Client: The target is bacterial excinuclease ABC subunit C, with this sequence: MFIVYILFSETIDMYYVGHTANIKDRLVRHNQGRSKSTKRGIPWRLMYSESFKTKPEAYQREMQIKKKKSRKYIENLINSSE

The starting minibinder is: DVDKLFYETIMAVEKDLGVDEDKDGDVNFYLDYEGDDLTLEYDVEENPKAIKFVKEFKKRFIKAFKEYVAAQ

Folding the sequences together gives this model.
Amino acid sequence: MFIVYILFSETIDMYYVGHTANIKDRLVRHNQGRSKSTKRGIPWRLMYSESFKTKPEAYQREMQIKKKKSRKYIENLINSSE
Amino acid sequence: DVDKLFYETIMAVEKDLGVDEDKDGDVNFYLDYEGDDLTLEYDVEENPKAIKFVKEFKKRFIKAFKEYVAAQ
Repeated sequence: MFIVYILFSETIDMYYVGHTANIKDRLVRHNQGRSKSTKRGIPWRLMYSESFKTKPEAYQREMQIKKKKSRKYIENLINSSE
Repeated sequence: DVDKLFYETIMAVEKDLGVDEDKDGDVNFYLDYEGDDLTLEYDVEENPKAIKFVKEFKKRFIKAFKEYVAAQ
């Protein structure tokens, strides 16, 4: 099981897109400041997740989201997932 | 295609180096390309295995991308 996720930081007003096999652990790691790029935005909140059976499927979805380069697209995705 | 080449290269390097992105440190890539122009940005957690993974991936993928473009 592989998860494509979107986090939001109110601190820097930014979204962050990634994938993981363990979303709970991954969120904790980002909020511990282990990555330079996410350290500036602590605390991060989980806003969206989408599960896949295979790693290639998760990669394809993550790349698709990143290629939009669109905050509006991300916000629509989050709102539609209610 | 370039997207498939990208994630297949990631998975091949992970397998060859015995790296687990969820255990050995987070790596997040940002790929952009146009014709023969390639931009690869990344976020890497400070972890020896993650740093080694990024270095090997970059080497293999840049070579593979150049070969792919030349074959078009």

Consultant: Every structure and outcome discussed here is a computed prediction, and none is a laboratory measurement.

Client: The first trial makes the binder swaps E21S and E45D. How does it fare?

Consultant: It scores below the starting design, which remains the parent, meaning the best design so far. Both swaps sit in loops. S21 keeps a backbone hydrogen bond to target R26 but loses the bond to target H19. E45 forms salt bridges with target R29 and R34, whereas D45 only grazes the target. Aspartate may be too short, though neither swap is tested alone.

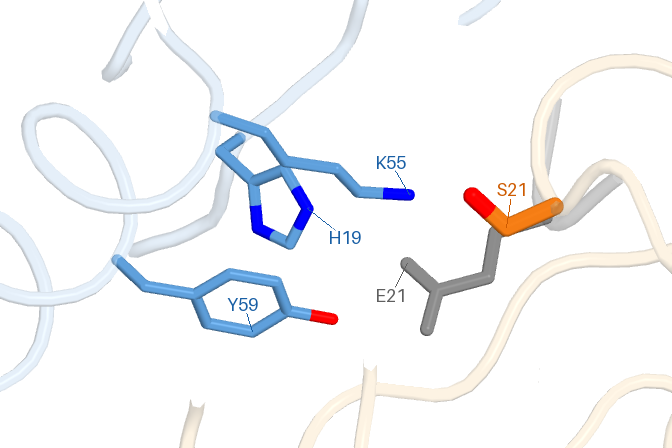
E21S near target H19, K55 and Y59, with the old side chain gray, the new one orange and target residues blue. These views use one predicted model apiece and draw its polar contacts as dashes; a bond that most other predictions lack is treated as absent in the text.

Client: What about E14L with N28H?

Consultant: Predicted binding is much weaker. In the parent, E14 on the first helix pairs with target K55, while N28 on the first strand hydrogen-bonds to target Y16, K66 and the V17 backbone. Leucine has no charge, and histidine's ring may not reproduce the amide's bonding geometry. The variant cannot be placed reliably on the target, so these reasons are inferences.

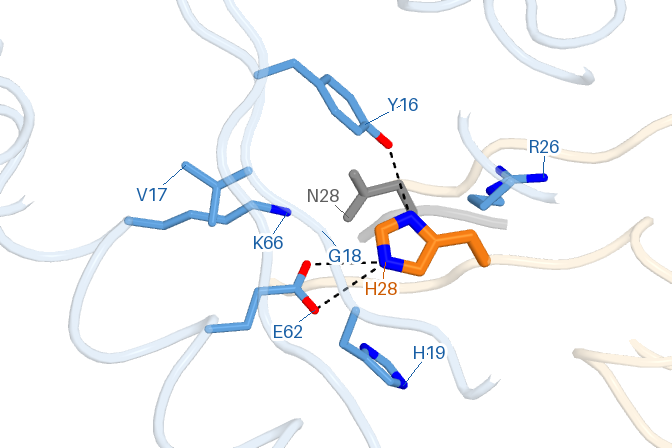
N28H among target Y16, V17, E62 and K66.

Client: How do D3E, I10W, N28L and D32E do together?

Consultant: They score far below the parent, with no dependable binding arrangement. D3 and D32 ordinarily pair with target K67 and K69, and glutamate keeps their charge while lengthening their reach. Tryptophan adds bulk where I10 rests on target Y59, and leucine cannot make the side-chain hydrogen bonds of N28. Any of these could contribute.

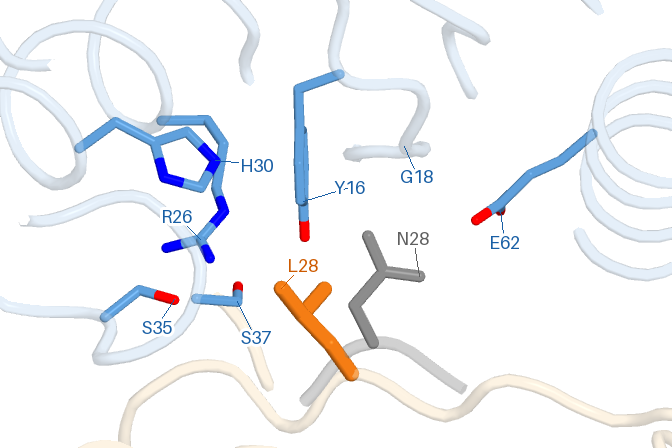
N28L with target Y16, R26, H30 and S37.

Client: And I10V, K15E, E21L and V44L?

Consultant: This variant scores above the parent and replaces it, so all four swaps carry forward. The smaller V10 still lies against target Y59, and binder F6 now reaches that ring too. L21 gives up the bond to target H19 but keeps its backbone bond to target R26. L44 brushes target R34, S35 and K36, while position 15 makes no lasting contact before or after. Binder D22 and D43 gain hydrogen bonds involving backbone atoms, to target R26 and S37 respectively. The interface may settle more snugly, but no single swap can take the credit.

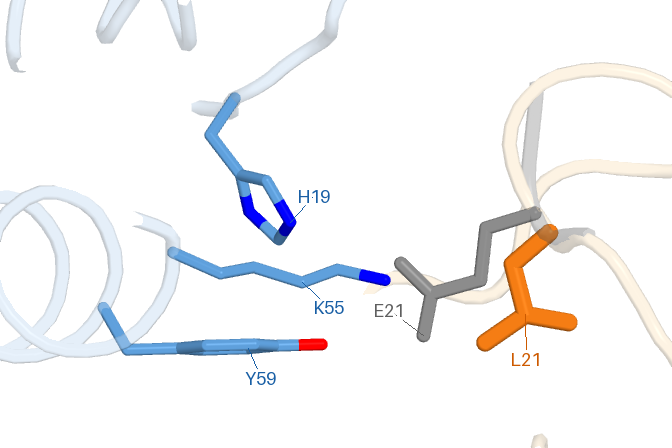
E21L beside target H19, K55 and Y59.

Client: What comes of N28D, F29E, D43Y and E45N?

Consultant: The result is far inferior by the score, and its position on the target is uncertain. N28D removes a hydrogen-bond donor, and F29E turns an aromatic strand residue into an acid. D43Y replaces a small side chain that bonds around target Y16, K36 and S37. E45N removes the charge that, in this parent, pairs with target R26, R29 and R34. Several polar anchors probably suffer at once.

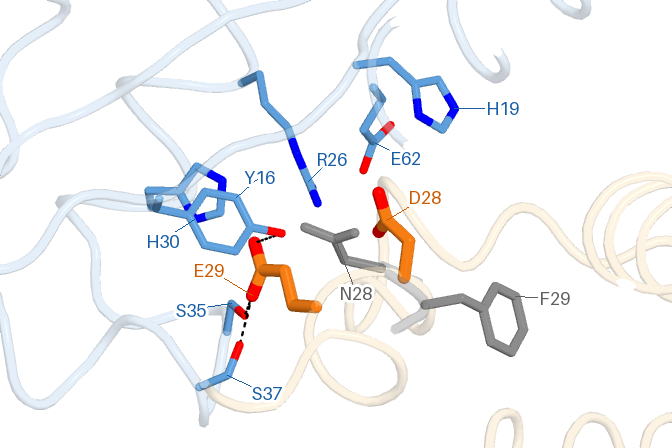
N28D and F29E with target Y16, H19, R26 and E62.

Client: Where does a trial of D3S, L31I, Y33W and L44F land?

Consultant: Far below the parent. S3 still touches target M63 but loses the salt bridge to target K67, and W33 leans on that lysine without tyrosine's hydrogen bond. I31 sits more firmly on target M63, while F44 stays peripheral. Binder D32 picks up target K67, but binder Y7 and D22 lose hydrogen bonds to target Q60 and T20. The added packing apparently does not repay the lost polar contacts.

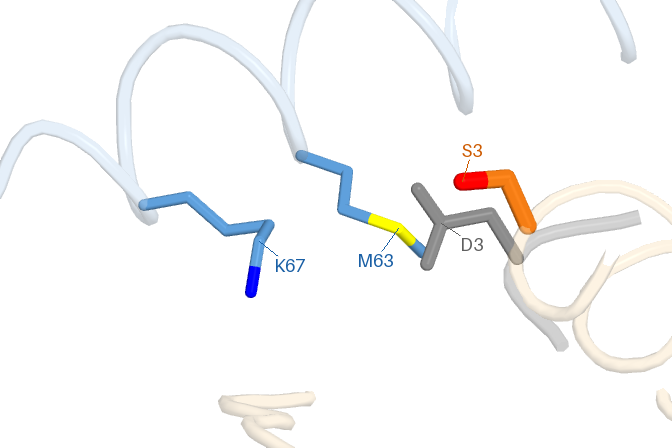
D3S next to target M63 and K67.

Client: What happens with V10Y and L44Y?

Consultant: Predicted binding is much weaker. Y10 meets target Y59 as valine does, and Y44 only skims target R34 and S35. Elsewhere, binder M11 leaves target K55, and binder D22 pairs with that lysine while losing hydrogen bonds to target T20 and R26. The larger rings may shift the fit without adding useful contact themselves.

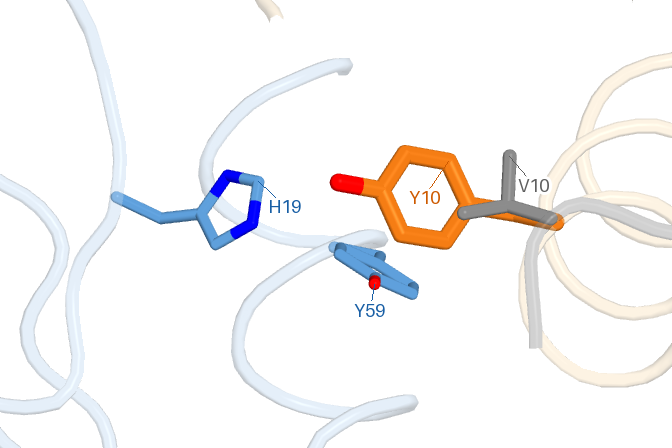
V10Y alongside target H19 and Y59.

Client: How about Y7W, E14W, D32E and E46D?

Consultant: That set is far inferior by the score. The parent's Y7 lies across target P56, Y59 and Q60 and hydrogen-bonds to the glutamine, a fit tryptophan may not match. E14W removes the charge facing target K55, and the other swaps alter the reach of acids paired with target K69 and K36. No trustworthy complex emerges to show which matters most.

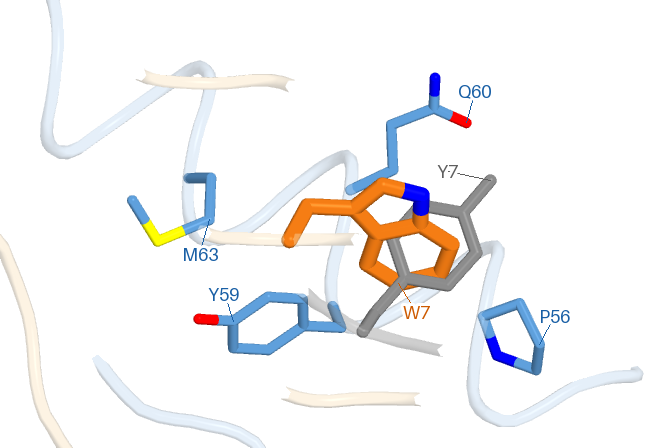
Y7W with target P56, Y59, Q60 and M63.

Client: What do F6L, L21F, L31H and D43L give?

Consultant: A design that scores far below the parent and has no reliable placement. F6L shrinks a side chain resting on target Y59 and M63, L31H puts a polar ring near that methionine, and L21F enlarges a loop residue. D43L removes the carboxylate facing target Y16 and S37, plausibly a costly loss because leucine's side chain cannot hydrogen-bond.

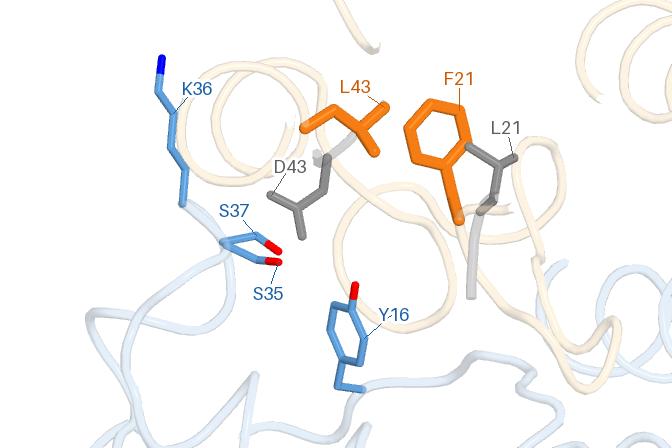
D43L and L21F, with the variant laid onto the parent's pose and target Y16, S35, K36 and S37 drawn.

Client: And the neighbouring swaps E45H and E46K?

Consultant: Modelled binding is much weaker. In the parent's loop, E45 pairs with target R26, R29 and R34, and E46 with target K36. H45 makes only glancing contact, and K46 finds no steady partner. Binder D22 gains a salt bridge to target R29, which evidently does not compensate. This positively charged patch seems to prefer acids, and it may repel lysine.

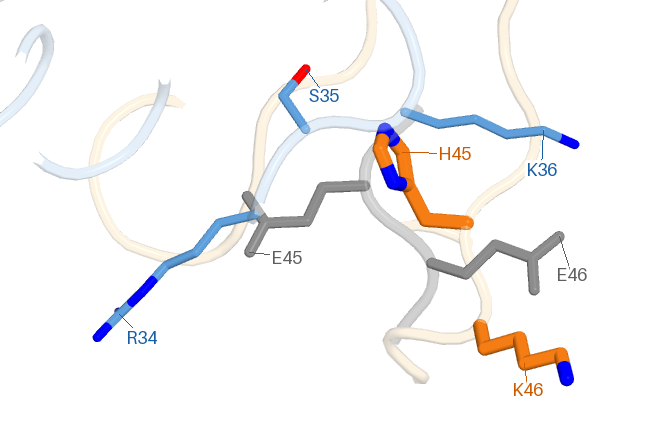
E45H and E46K near target R34, S35 and K36, with the old binder laid onto the new pose.

Client: What is the outcome for K23P with Y30R?

Consultant: It is far inferior by the score. P23 preserves the loop's backbone bond to target R29, but R30 loses the contact that tyrosine makes with target K66. Binder D43 also loses bonds to target Y16 and the S37 backbone. Arginine near a lysine may be unfavourable, and proline may constrain the loop, but the trial cannot separate these effects.

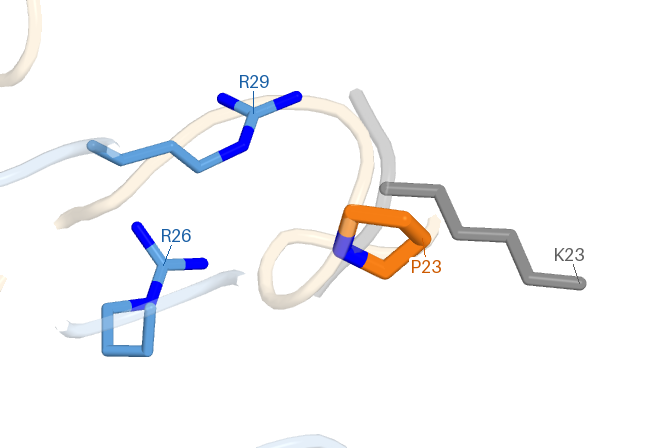
K23P beside target R26 and R29.

Client: How does the combination D3E, E14F, D22W and E45D compare?

Consultant: It scores far below the parent, and the binder finds no convincing position. The parent's D22 nestles against target T20 and A21, hydrogen-bonds to them and pairs with target R26. A bulky, neutral tryptophan is unlikely to do that job. E14F also removes the charged partner of target K55, while the other swaps change the lengths of salt-bridging acids.

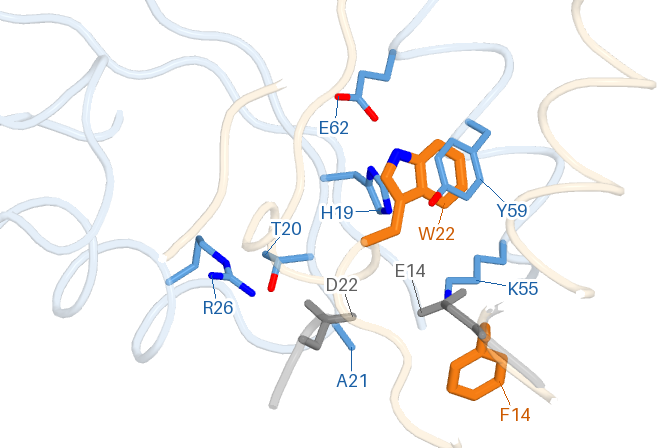
D22W and E14F, with the variant laid onto the parent's pose near target T20, A21, R26 and K55.

Client: What about E14Y, D26Y, L31W and E46Q?

Consultant: Predicted binding is much weaker, despite new contacts. Y26 hydrogen-bonds to target H30 and S35, W31 rests on target K67, and Q46 bonds backbone to backbone with target R34. However, the replaced acids' salt bridges to target K55, R26 and K36 disappear, and binder D22 lets go of target T20. Neutral contacts seem a poor exchange for charge pairing here.

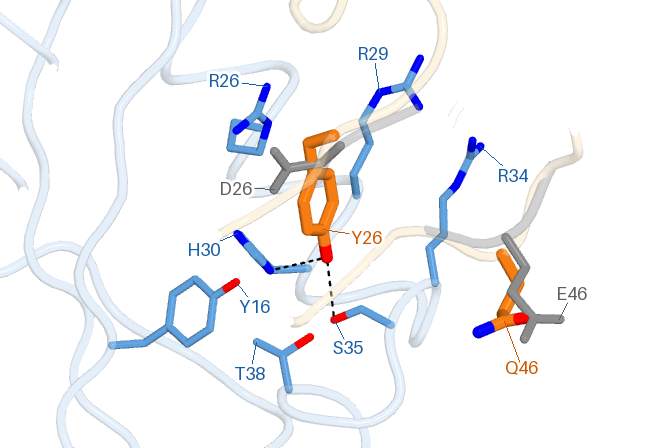
D26Y and E46Q among target R26, H30, R34 and S35.

Client: How do F6W and Y7F fare?

Consultant: They score far below the parent. Both helix positions keep their packing partners, W6 on target Y59 and M63, and F7 on target P56, Y59 and Q60. Without the hydroxyl, though, F7 cannot hydrogen-bond to that glutamine. Binder M11 also loses target K55, and binder D22 its backbone bond to target R26. These modest changes do not fully explain so large a drop.

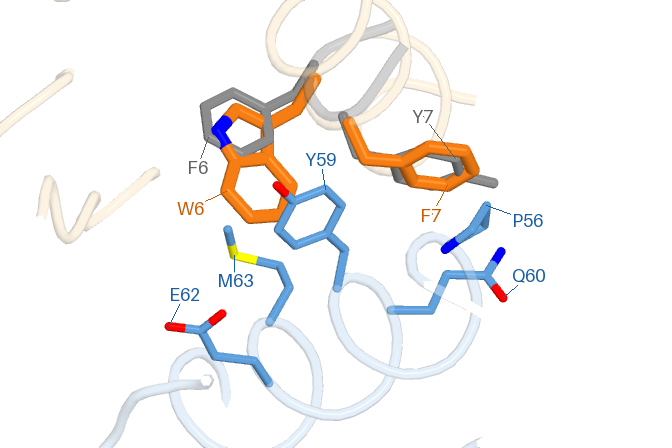
Y7F and F6W against target P56, Y59, Q60 and M63.

Client: What follows from D3P, F6S, K23Y and D32Y?

Consultant: The variant is far inferior by the score, with no well-defined complex. D3P and D32Y remove the acids facing target K67 and K69, and F6S removes the ring covering target Y59 and M63. Those losses could account for the result. The parent's K23 bonds to target R29 through its backbone, so the effect of tyrosine there is unclear.

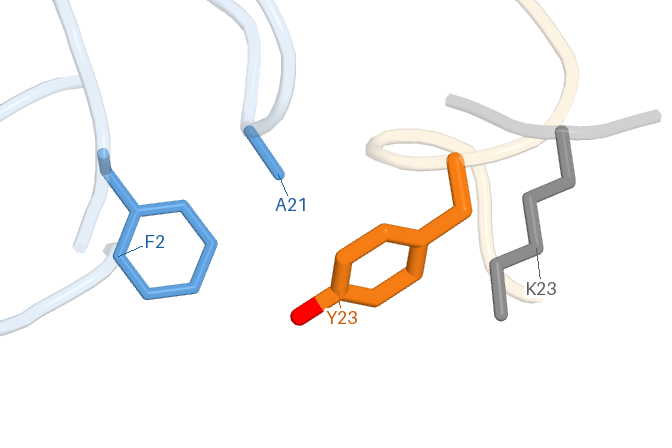
K23Y with target F2 and A21.

Client: And Y30T with F57V?

Consultant: This pair is superior by the score, and both swaps are kept. T30 has less contact with target K66 than tyrosine does, and position 57, on the second helix, has no steady target contact either way. The gains lie elsewhere: binder M11, L31 and Y33 now pack against target Y59, M63 and K67 respectively, although binder F6 leaves target Y59 and binder D22 loses its backbone bond to target R26. Threonine suits strands, and smaller side chains may let the binder settle differently, but neither swap is isolated. This also suggests that losing the ring does not alone explain the Y30R trial.

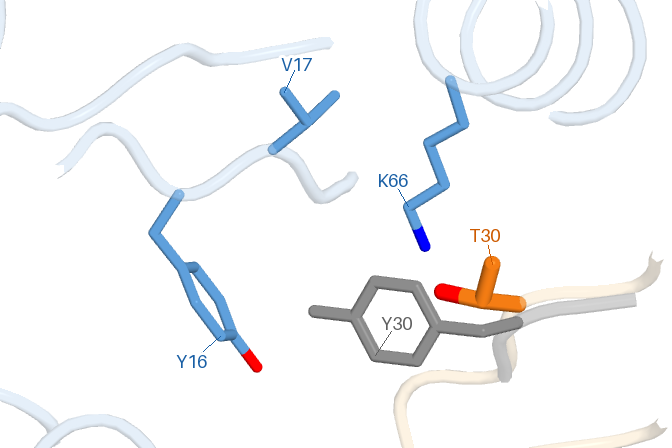
Y30T near target Y16, V17 and K66.

Client: Which design is best overall?

Consultant: The one carrying I10V, K15E, E21L, Y30T, V44L and F57V. It scores far above the start, and its interface is predicted with confidence.

Its sequence is: DVDKLFYETVMAVEEDLGVDLDKDGDVNFTLDYEGDDLTLEYDLEENPKAIKFVKEVKKRFIKAFKEYVAAQ

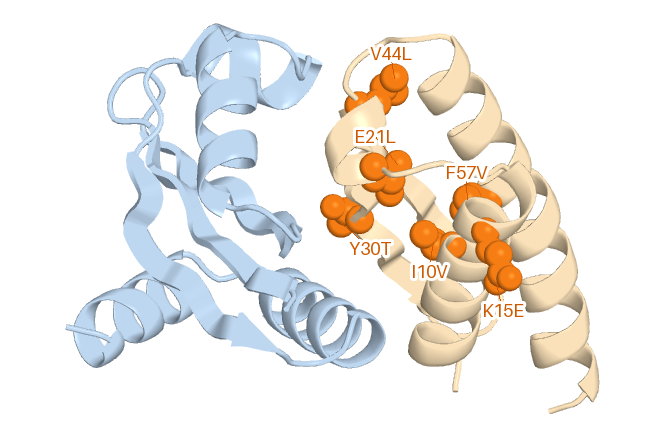
The whole final complex, with the target pale blue, the binder pale orange and side chains that differ from the start as orange spheres.

Client: What does this target want from a binder?

Consultant: The predictions favor acids facing its lysines and arginines: binder D3 for target K67, E14 for K55, D22 and D26 for R26, D32 for K69, and E45 for R26 and R29. They also favor compact polar side chains at binder N28 and D43, which hydrogen-bond around target Y16.

Against target P56, Y59 and M63, they favor moderately sized hydrophobic groups, supplied by binder F6, V10, M11 and L31, together with Y7, whose hydroxyl reaches target Q60. Since the swaps all come in groups, these preferences for individual positions remain inferences.

The things to avoid are neutralizing or reversing the salt-bridging acids, replacing the small hydrogen-bonding residues, and crowding the interface with larger aromatics. The designs with stronger predicted binding keep those anchors and adjust the side chains around them.